# Nanobody variants against an archaeal TFIIB cyclin-like domain protein

The target was a transcription factor TFIIB cyclin-like domain-containing protein from Archaea.

Target sequence: MYRASDRVDNAEWIDHLEEACADLDLDDDACSTATDLFLSEIPDEERSKAATAAASLYAAALIRGQERPQSTVADAMGVSRLSVQQRWKPLLENAGFTPPTW

Starting nanobody, numbered sequentially rather than by an antibody scheme: QVQLVETGGGLVQPGGSLRLSCTASGFNIINNSMHWVRQAPGKGLEWLSGIVGGKAYIFYADSVKGRFTISRDNAKNTLYLQMNSLQPDDTAVYFCAKQEFIGLFNSRYYWGQGTQVTVSS

Folding the sequences together gives this model.
Amino acid sequence: MYRASDRVDNAEWIDHLEEACADLDLDDDACSTATDLFLSEIPDEERSKAATAAASLYAAALIRGQERPQSTVADAMGVSRLSVQQRWKPLLENAGFTPPTW
Amino acid sequence: QVQLVETGGGLVQPGGSLRLSCTASGFNIINNSMHWVRQAPGKGLEWLSGIVGGKAYIFYADSVKGRFTISRDNAKNTLYLQMNSLQPDDTAVYFCAKQEFIGLFNSRYYWGQGTQVTVSS
């Protein structure tokens, strides 16, 4: 969950995510999911935002059926593949992959 | 049109095994989040297992871990559930489900009609 001010405060990162989505040929639904994941998990430190954004892209693409290799996503966001690997599973769980109830 | 058809249910004795199949049409299972879910008589839905991604990332509920194995055959567009060491409380209708992720904590599910599994002497 995130606030409207989080979008304003991170507008440059949202623009960066949208550019990466275009580079990765992800559709609007996958890109919107990646943005929502990023804004819900904003790290305290600015230097951690690139890794979080990359992991958000990877997880979003995966659940939207548009999976890209981790290395390709990492390159698009200027981070290491290990940065993506270490972060994507918690993000996927936060996205409701395993439903809590029906 | 999304369609899911479960087969392989039946009557089995305690300790026995069954393999369920779910044949999908209208979409490719490799590109989608797929799940097995059951509903015991008079109870709600219980999520059992899920599989996602080309590398087949797999998740299990604690209640079935070690006894049930999810798998898929992408060429046949078919999802499987191998069930071992079955006990009477595994008696349920077993459903295959496709998860369509709409947003954070907002998914639409497409269901098969289910297949009955009965574990009894």

None of these binders was made or tested, and all structures and binding effects are predictions.

## Candidate 1: G53N and F105L

G53N and F105L left the nanobody a far weaker predicted binder. In the parent, G53 of CDR2 lay just within reach of target L62 and E67, while F105 of CDR3 grazed target A95. The candidate could not be placed reliably on the target, and neither change could be blamed separately. The starting design remained the parent.

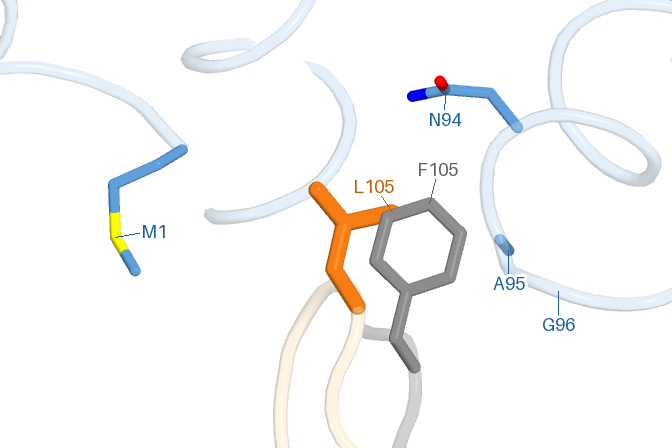
F105L near target M1, N94, A95 and G96, with the old side chain gray, the new one orange and target residues blue. These views use one predicted model apiece and draw its polar contacts as dashes; a bond that most other predictions lack is treated as absent in the text.

## Candidate 2: N31Q

When N31Q was introduced, the modelled complex was tighter. This CDR1 residue only brushed target G65, before and after its amide side chain was lengthened. Elsewhere, binder F105 gained a backbone-to-backbone hydrogen bond with target A95, so the benefit may have been indirect. This candidate became the parent.

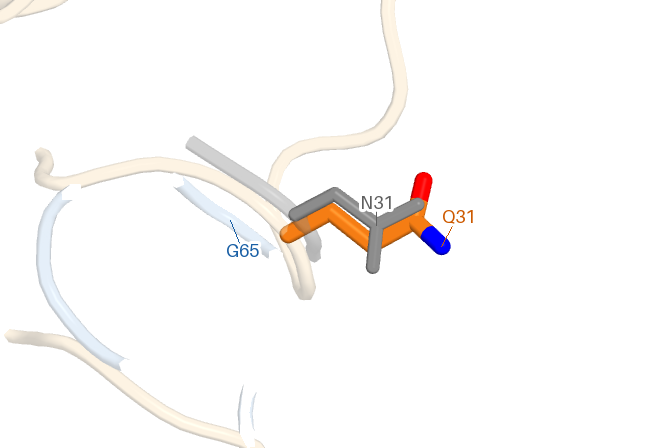
N31Q beside target G65.

## Candidate 3: S33F, Y57L and Y109F

With S33F, Y57L and Y109F included, the binder was predicted to fall far short of the parent. Binder S33 had rested against target F97, and binder Y109 against target W102. Binder Y57 had hydrogen-bonded to target Y58 and leaned on target L62 and W88. Leucine could not supply that bond, but no dependable structure emerged to show which change mattered. All were dropped.

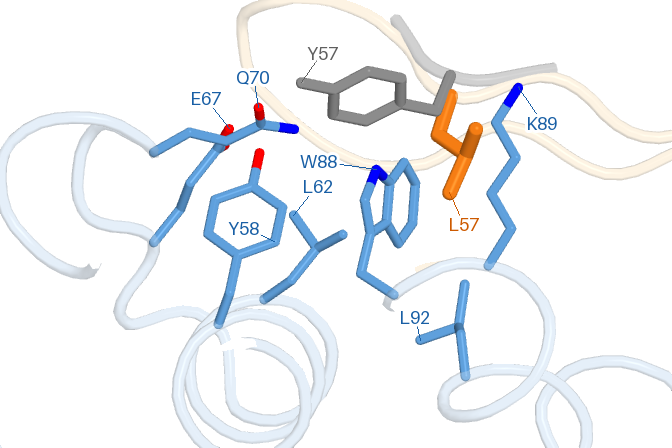
Y57L laid onto the parent's pose, near target Y58, L62 and W88.

## Candidate 4: G54K and F105W

G54K and F105W made for a weaker predicted binder. K54 kept the glycine's backbone hydrogen bond to target E67 and also pressed against that residue. Binder F105 had contacted target N94 and G96 and bonded to the A95 backbone, whereas tryptophan lay against target M1, Y2, D36 and S40. Binder F59 gained contact with target E93, and binder F101 lost target T33. These mixed shifts did not explain the decline, and the parent was kept.

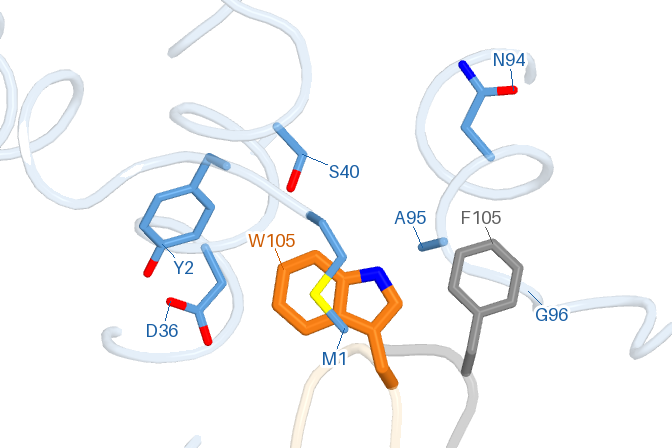
F105W among target M1, Y2, D36, S40 and A95.

## Candidate 5: I58P and F105W

When I58P and F105W were introduced, the computed complex was tighter. Binder position 58 made no lasting target contact as either isoleucine or proline. W105 settled against target M1 and A95, replacing the phenylalanine's contacts with N94 and G96 and its backbone bond to A95.

Proline may have stiffened CDR2, or the larger ring may have covered the surface better, but neither effect was isolated. Since candidate 4 also carried F105W, G54K became the likelier liability there. I58P and F105W were carried forward alongside N31Q.

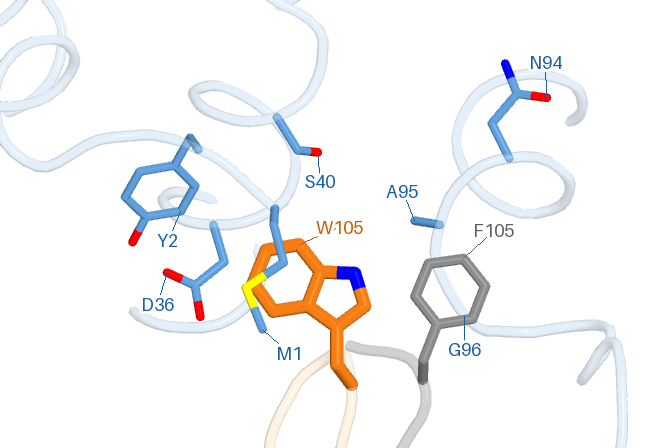
F105W with target M1, A95 and their neighbours.

## Candidate 6: S33Y, F59D and F101H

As long as it carried S33Y, F59D and F101H, the binder was expected to underperform the parent badly. All three original residues had touched target F97. Binder F59 had also lain across target W88, K89, L92 and E93, while binder F101 met target I63 and R64 and bonded to R64 through its backbone. No credible binding mode was found. Putting a charge and a polar ring on this largely hydrophobic surface was a plausible cause, and the parent stood.

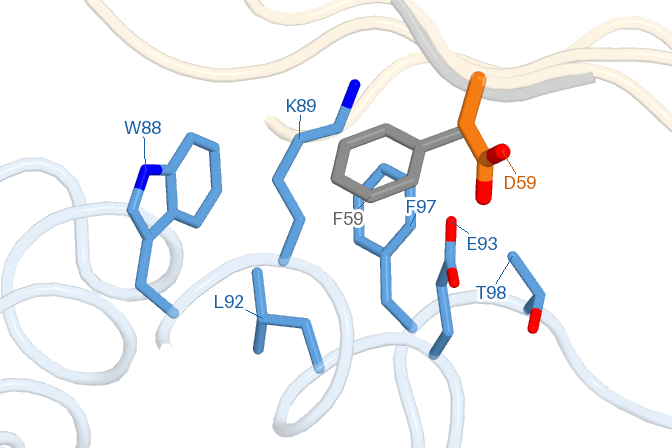
F59D overlaid on the parent's pose, with target W88, K89, L92, E93 and F97.

## Candidate 7: Q99L

Q99L left the nanobody a much weaker binder in the prediction. This CDR3 glutamine had hydrogen-bonded to the backbone of target G96, and with leucine the complex could not be modelled with confidence. The position appeared to prefer a polar side chain, as would suit a place beside the target's main chain. The change was discarded.

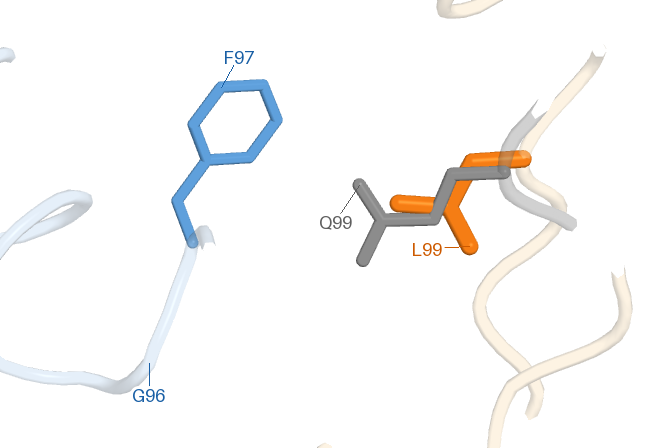
Q99L next to target G96 and F97.

## Candidate 8: Q31D and I102Y

When Q31D and I102Y were introduced, the predicted complex was far weaker. Binder Q31 had skimmed target G65, and the backbone of binder I102 had bonded to target R64. The candidate's placement was uncertain, and those modest contacts did not explain so large a loss. Neither change was kept.

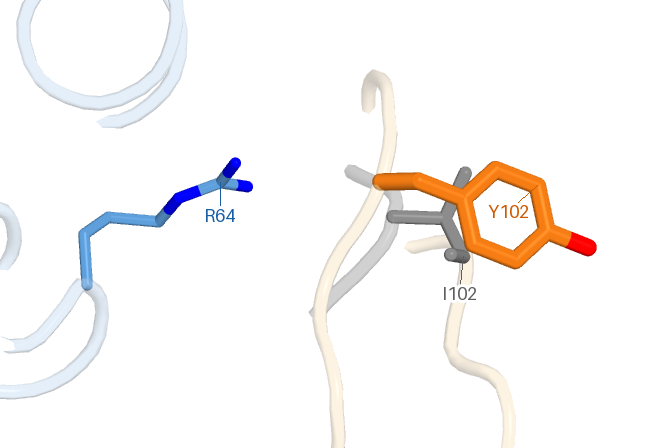
I102Y beside target R64.

## Candidate 9: H35Y

With H35Y included, the binder was predicted to trail the parent by a wide margin. H35 had sat against target F97, and the tyrosine variant had no trustworthy fit. Because several binder residues converged on that target ring, there may have been too little room for a larger side chain. Histidine stayed.

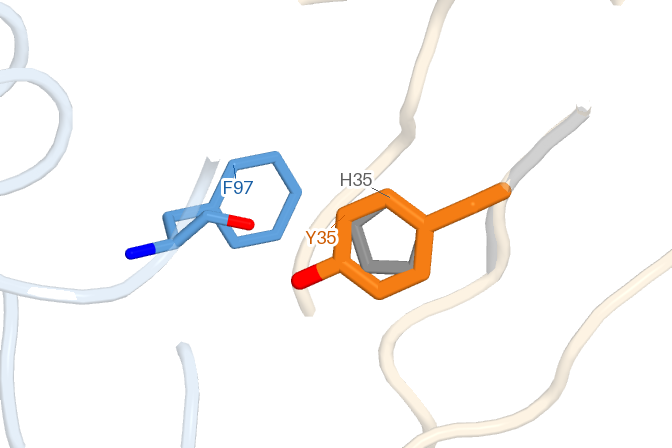
H35Y superimposed on the parent's pose, next to target F97.

## Candidate 10: A56G, I102L and W105Y

A56G, I102L and W105Y produced a weaker predicted binder. Binder position 56 had no steady partner in either form. L102 only grazed target R64, without the backbone bond that isoleucine had made. Y105 hydrogen-bonded to target S40 but gave up the tryptophan's contacts with target M1 and A95. Either loss could have outweighed the new bond, and the parent was retained.

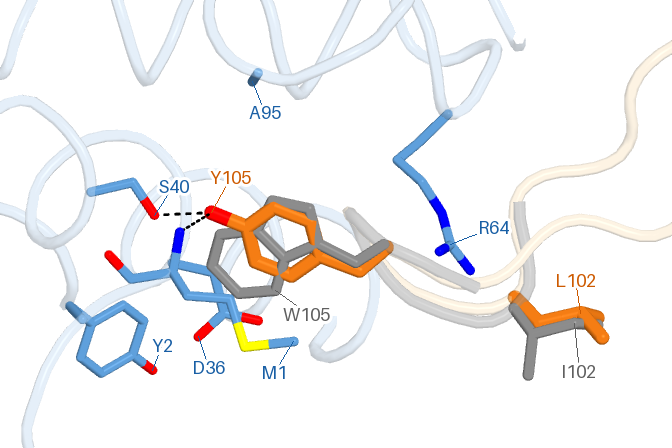
W105Y and I102L with target M1, S40, R64 and A95.

## Candidate 11: Q31N and G103S

When Q31N and G103S were introduced, the modelled complex was about as tight as before. Binder positions 31 and 103 stayed at the fringes of target G65 and R64, respectively. Binder Q99 lost its bond to the target G96 backbone at no evident net cost, which suggested that Q99L had disturbed more than that bond. The parent did not change.

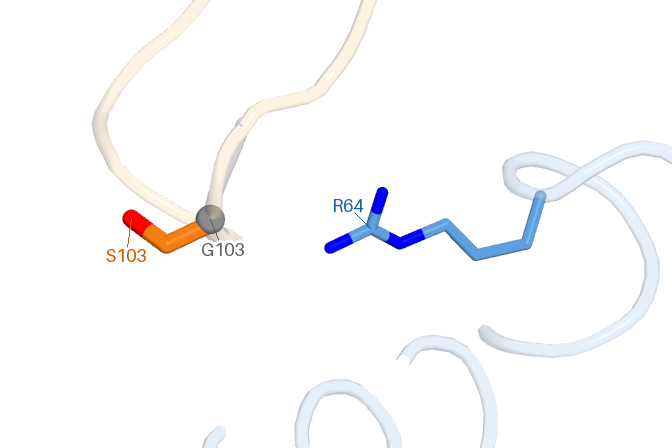
G103S near target R64.

## Candidate 12: G103R

As long as G103R was present, the binder was expected to lag far behind the parent. Glycine had made only glancing contact with target R64, whereas arginine formed a salt bridge with target D36. However, binder Q99 lost its bond to target G96, and binder L104 lost contact with target A95. Accommodating a long, positive side chain near target R64 may have cost more than the salt bridge returned. The change was dropped.

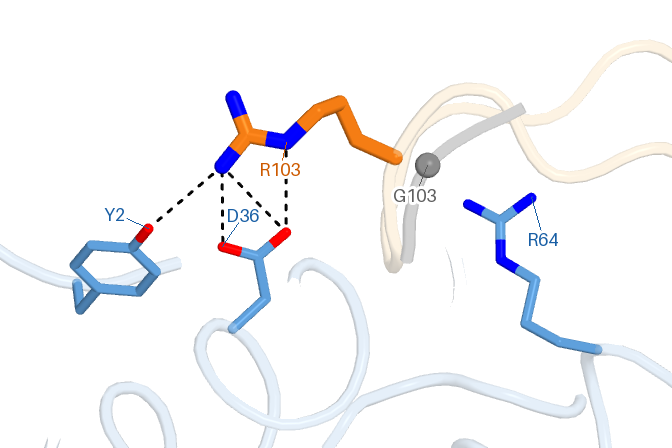
G103R with target Y2, D36 and R64.

## Candidate 13: H35Y, I51V and Y57W

H35Y, I51V and Y57W left a far weaker predicted binder. Binder H35 had contacted target F97, which binder I51 just reached, and Y57W removed the tyrosine that had bonded to target Y58 beside L62 and W88. No reliable complex was obtained. H35Y alone had produced a similar result, so little could be inferred about the other changes. The parent stood.

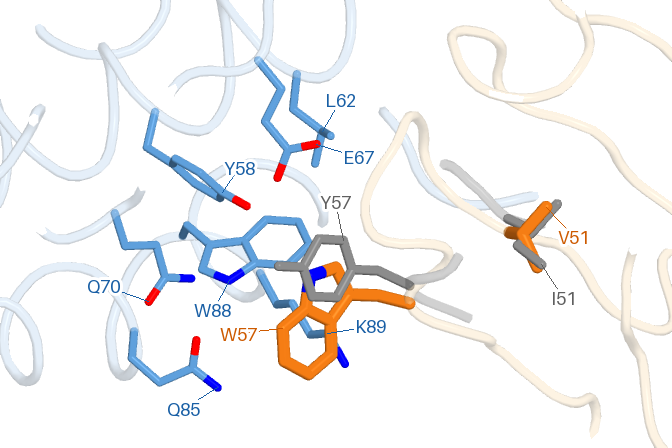
Y57W and I51V, shown with target Y58, L62, E67 and W88.

## Candidate 14: G54Y

When G54Y was introduced, the computed complex was weaker. Like lysine earlier, tyrosine preserved the backbone bond to target E67 and added contact with that residue, so the contacts alone gave no explanation. Glycine allows backbone angles that strain other residues, and this part of CDR2 may have needed that freedom. G54 was retained.

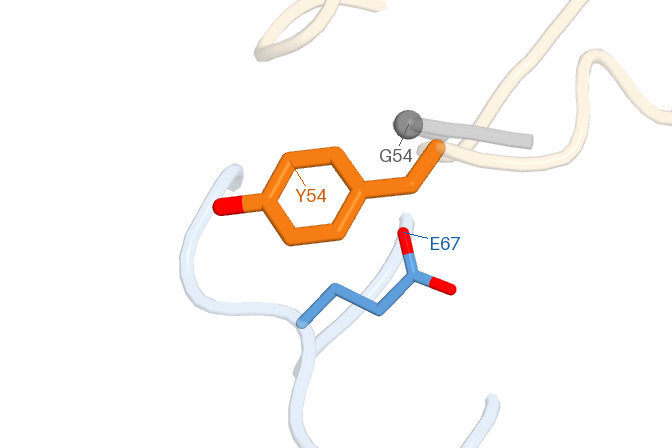
G54Y against target E67.

## Candidate 15: Q31N, S33F and G103S

With Q31N, S33F and G103S included, the binder was predicted to outbind the parent. N31 and S103 remained marginal neighbours of target G65 and R64. Where binder S33 had met only target F97, phenylalanine reached target I63 as well. Binder W105 gained a hydrogen bond to the target A95 backbone, while binder V52, Q99 and L104 lost their respective contacts with target F97, G96 and A95.

Candidate 11 differed only in lacking S33F and had been neutral, so the gain could be assigned to the phenylalanine, probably because it bridged hydrophobic side chains. That also shifted suspicion in candidate 3 toward Y57L or Y109F, although the background differed. This candidate became the parent.

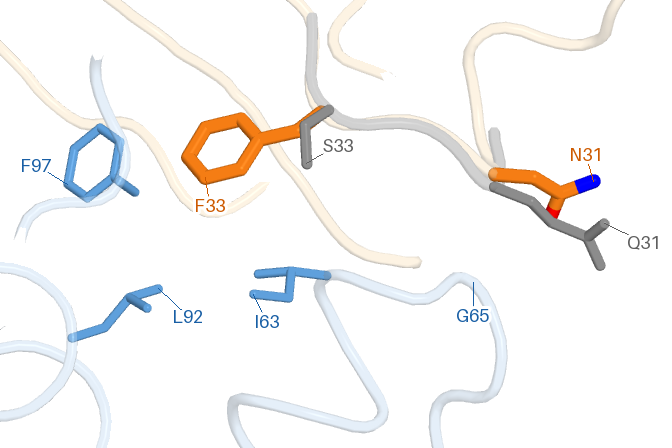
S33F and Q31N with target I63, G65, L92 and F97.

## Candidate 16: Q99L and W105V

Q99L and W105V made the nanobody a far weaker predicted binder. In the new parent, Q99 bonded to the backbone of target F97, and W105 covered target M1, Y2, D36 and S40 while bonding to the A95 backbone. Neither aliphatic replacement held a steady contact.

Binder I102 also lost its bond to target R64, and binder L104 left target T33. New contacts from binder V52 to target I63 and binder F59 to target L92 evidently did not compensate. Since Q99L had been damaging alone, the valine's share was unclear. Both were discarded.

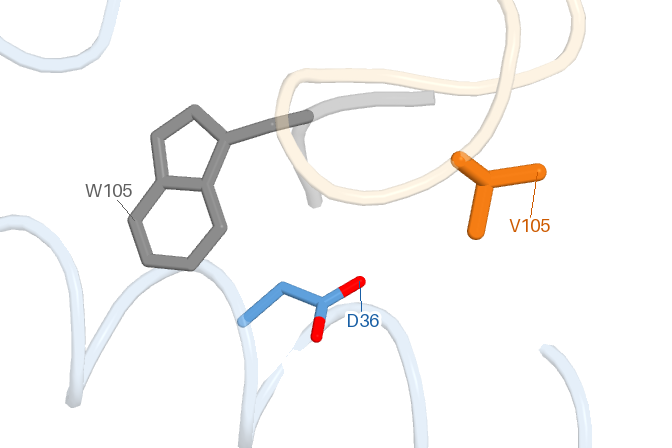
W105V near target D36, with the parent laid onto the new pose.

## Candidate 17: A56G and I102Y

When A56G and I102Y were introduced, predicted binding was essentially no different. Binder position 56 still had no lasting contact, and Y102 kept the bond to target R64, which ran through the binder's backbone and so did not require isoleucine. This tolerance hinted that Q31D had been the problem in candidate 8, though in another background. The parent was kept.

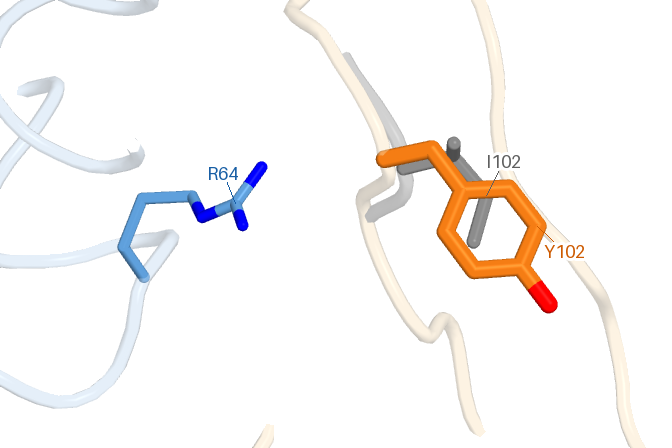
I102Y alongside target R64.

## Candidate 18: F59N, S103D and Y109L

As long as it carried F59N, S103D and Y109L, the binder was expected to fall far below the parent. F59 had spanned target W88, K89, E93 and F97, but asparagine held none of them. D103, like serine, only brushed target R64, and L109 kept target W102 but lost P99.

Binder P58 lost a backbone bond to target K89, and binder L104 and W105 left target T33 and S40, respectively. Binder W47 gained target P99, and binder Y57 gained target K89. The loss of aromatic surface was a plausible cause of the decline, and no change was kept.

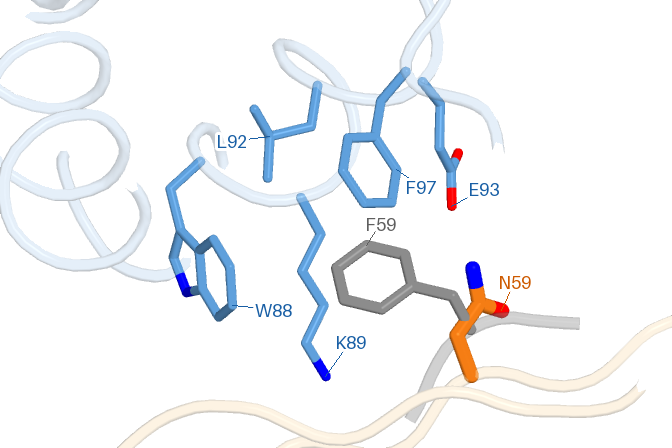
F59N facing target W88, K89, L92, E93 and F97.

## Candidate 19: G54A, F59L and S103D

G54A, F59L and S103D left a much weaker predicted binder. A54 kept the backbone bond to target E67, and position 103 stayed at the edge of target R64. Leucine, though hydrophobic, maintained none of the contacts of binder F59, and binder P58 again lost its bond to target K89. Binder Y57 left target L62, binder W47 shifted from target T98 to P99, and binder Y109 gained target P100.

Position 59 appeared to need a broad ring, but G54A and S103D could also have contributed. The parent stood.

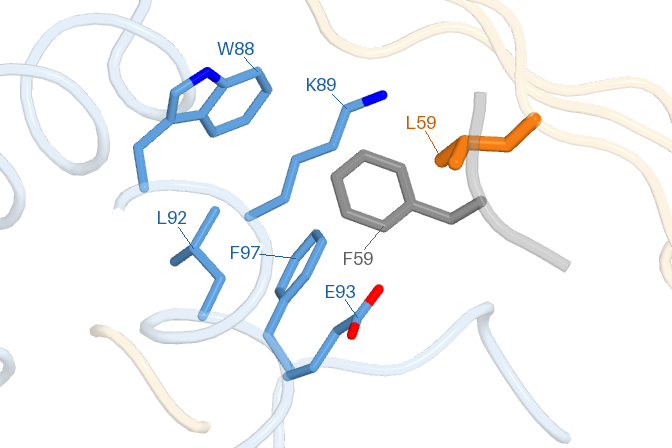
F59L facing target W88, K89, L92, E93 and F97.

## The highest-ranked design

Candidate 15 ranked highest and was predicted to bind far better than the start. It differed from the start by S33F, I58P, G103S and F105W, with position 31 back at asparagine.

Final sequence: QVQLVETGGGLVQPGGSLRLSCTASGFNIINNFMHWVRQAPGKGLEWLSGIVGGKAYPFYADSVKGRFTISRDNAKNTLYLQMNSLQPDDTAVYFCAKQEFISLWNSRYYWGQGTQVTVSS

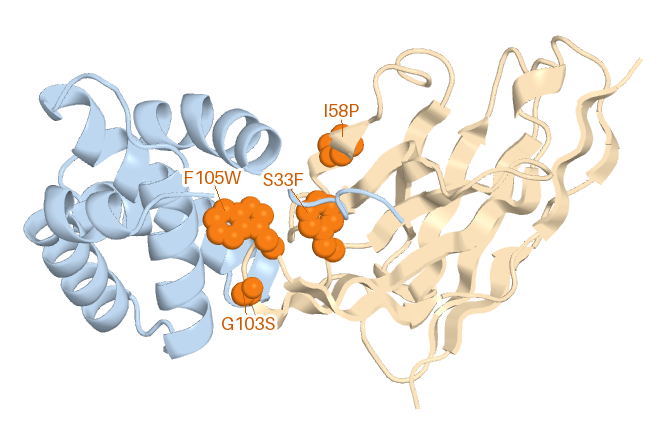
The whole final complex, with the target pale blue, the binder pale orange and the side chains that differ from the start as orange spheres.

## What this target wanted from a binder

The predictions favored aromatic side chains around target F97 and its hydrophobic neighbours. The best-isolated case was binder F33, which bridged target I63 and F97. Binder F59 covered the target helix bearing W88, binder F101 lay on target I63 and R64, and binder Y57 combined ring contact with a hydrogen bond to target Y58. Candidates that replaced these last three residues all fared badly, though always with other changes present.

In the favored design, binder W105 offered a large ring to target M1, Y2, D36 and S40 and bonded to the A95 backbone, while the aliphatic binder L104 met target T33, D36 and L37. Hydrophobic binder residues V37, L45, W47, Y109 and W111 surrounded target W102, and the backbones of binder G54, P58, F101 and I102 supplied hydrogen bonds.

The predictions also favored glycine at binder position 54, histidine over the larger tyrosine at 35, polar glutamine over leucine at 99, and a small, uncharged residue at 103. They argued against adding bulk or charge merely to gain a contact, since both G54Y and G103R made new interactions and still weakened predicted binding.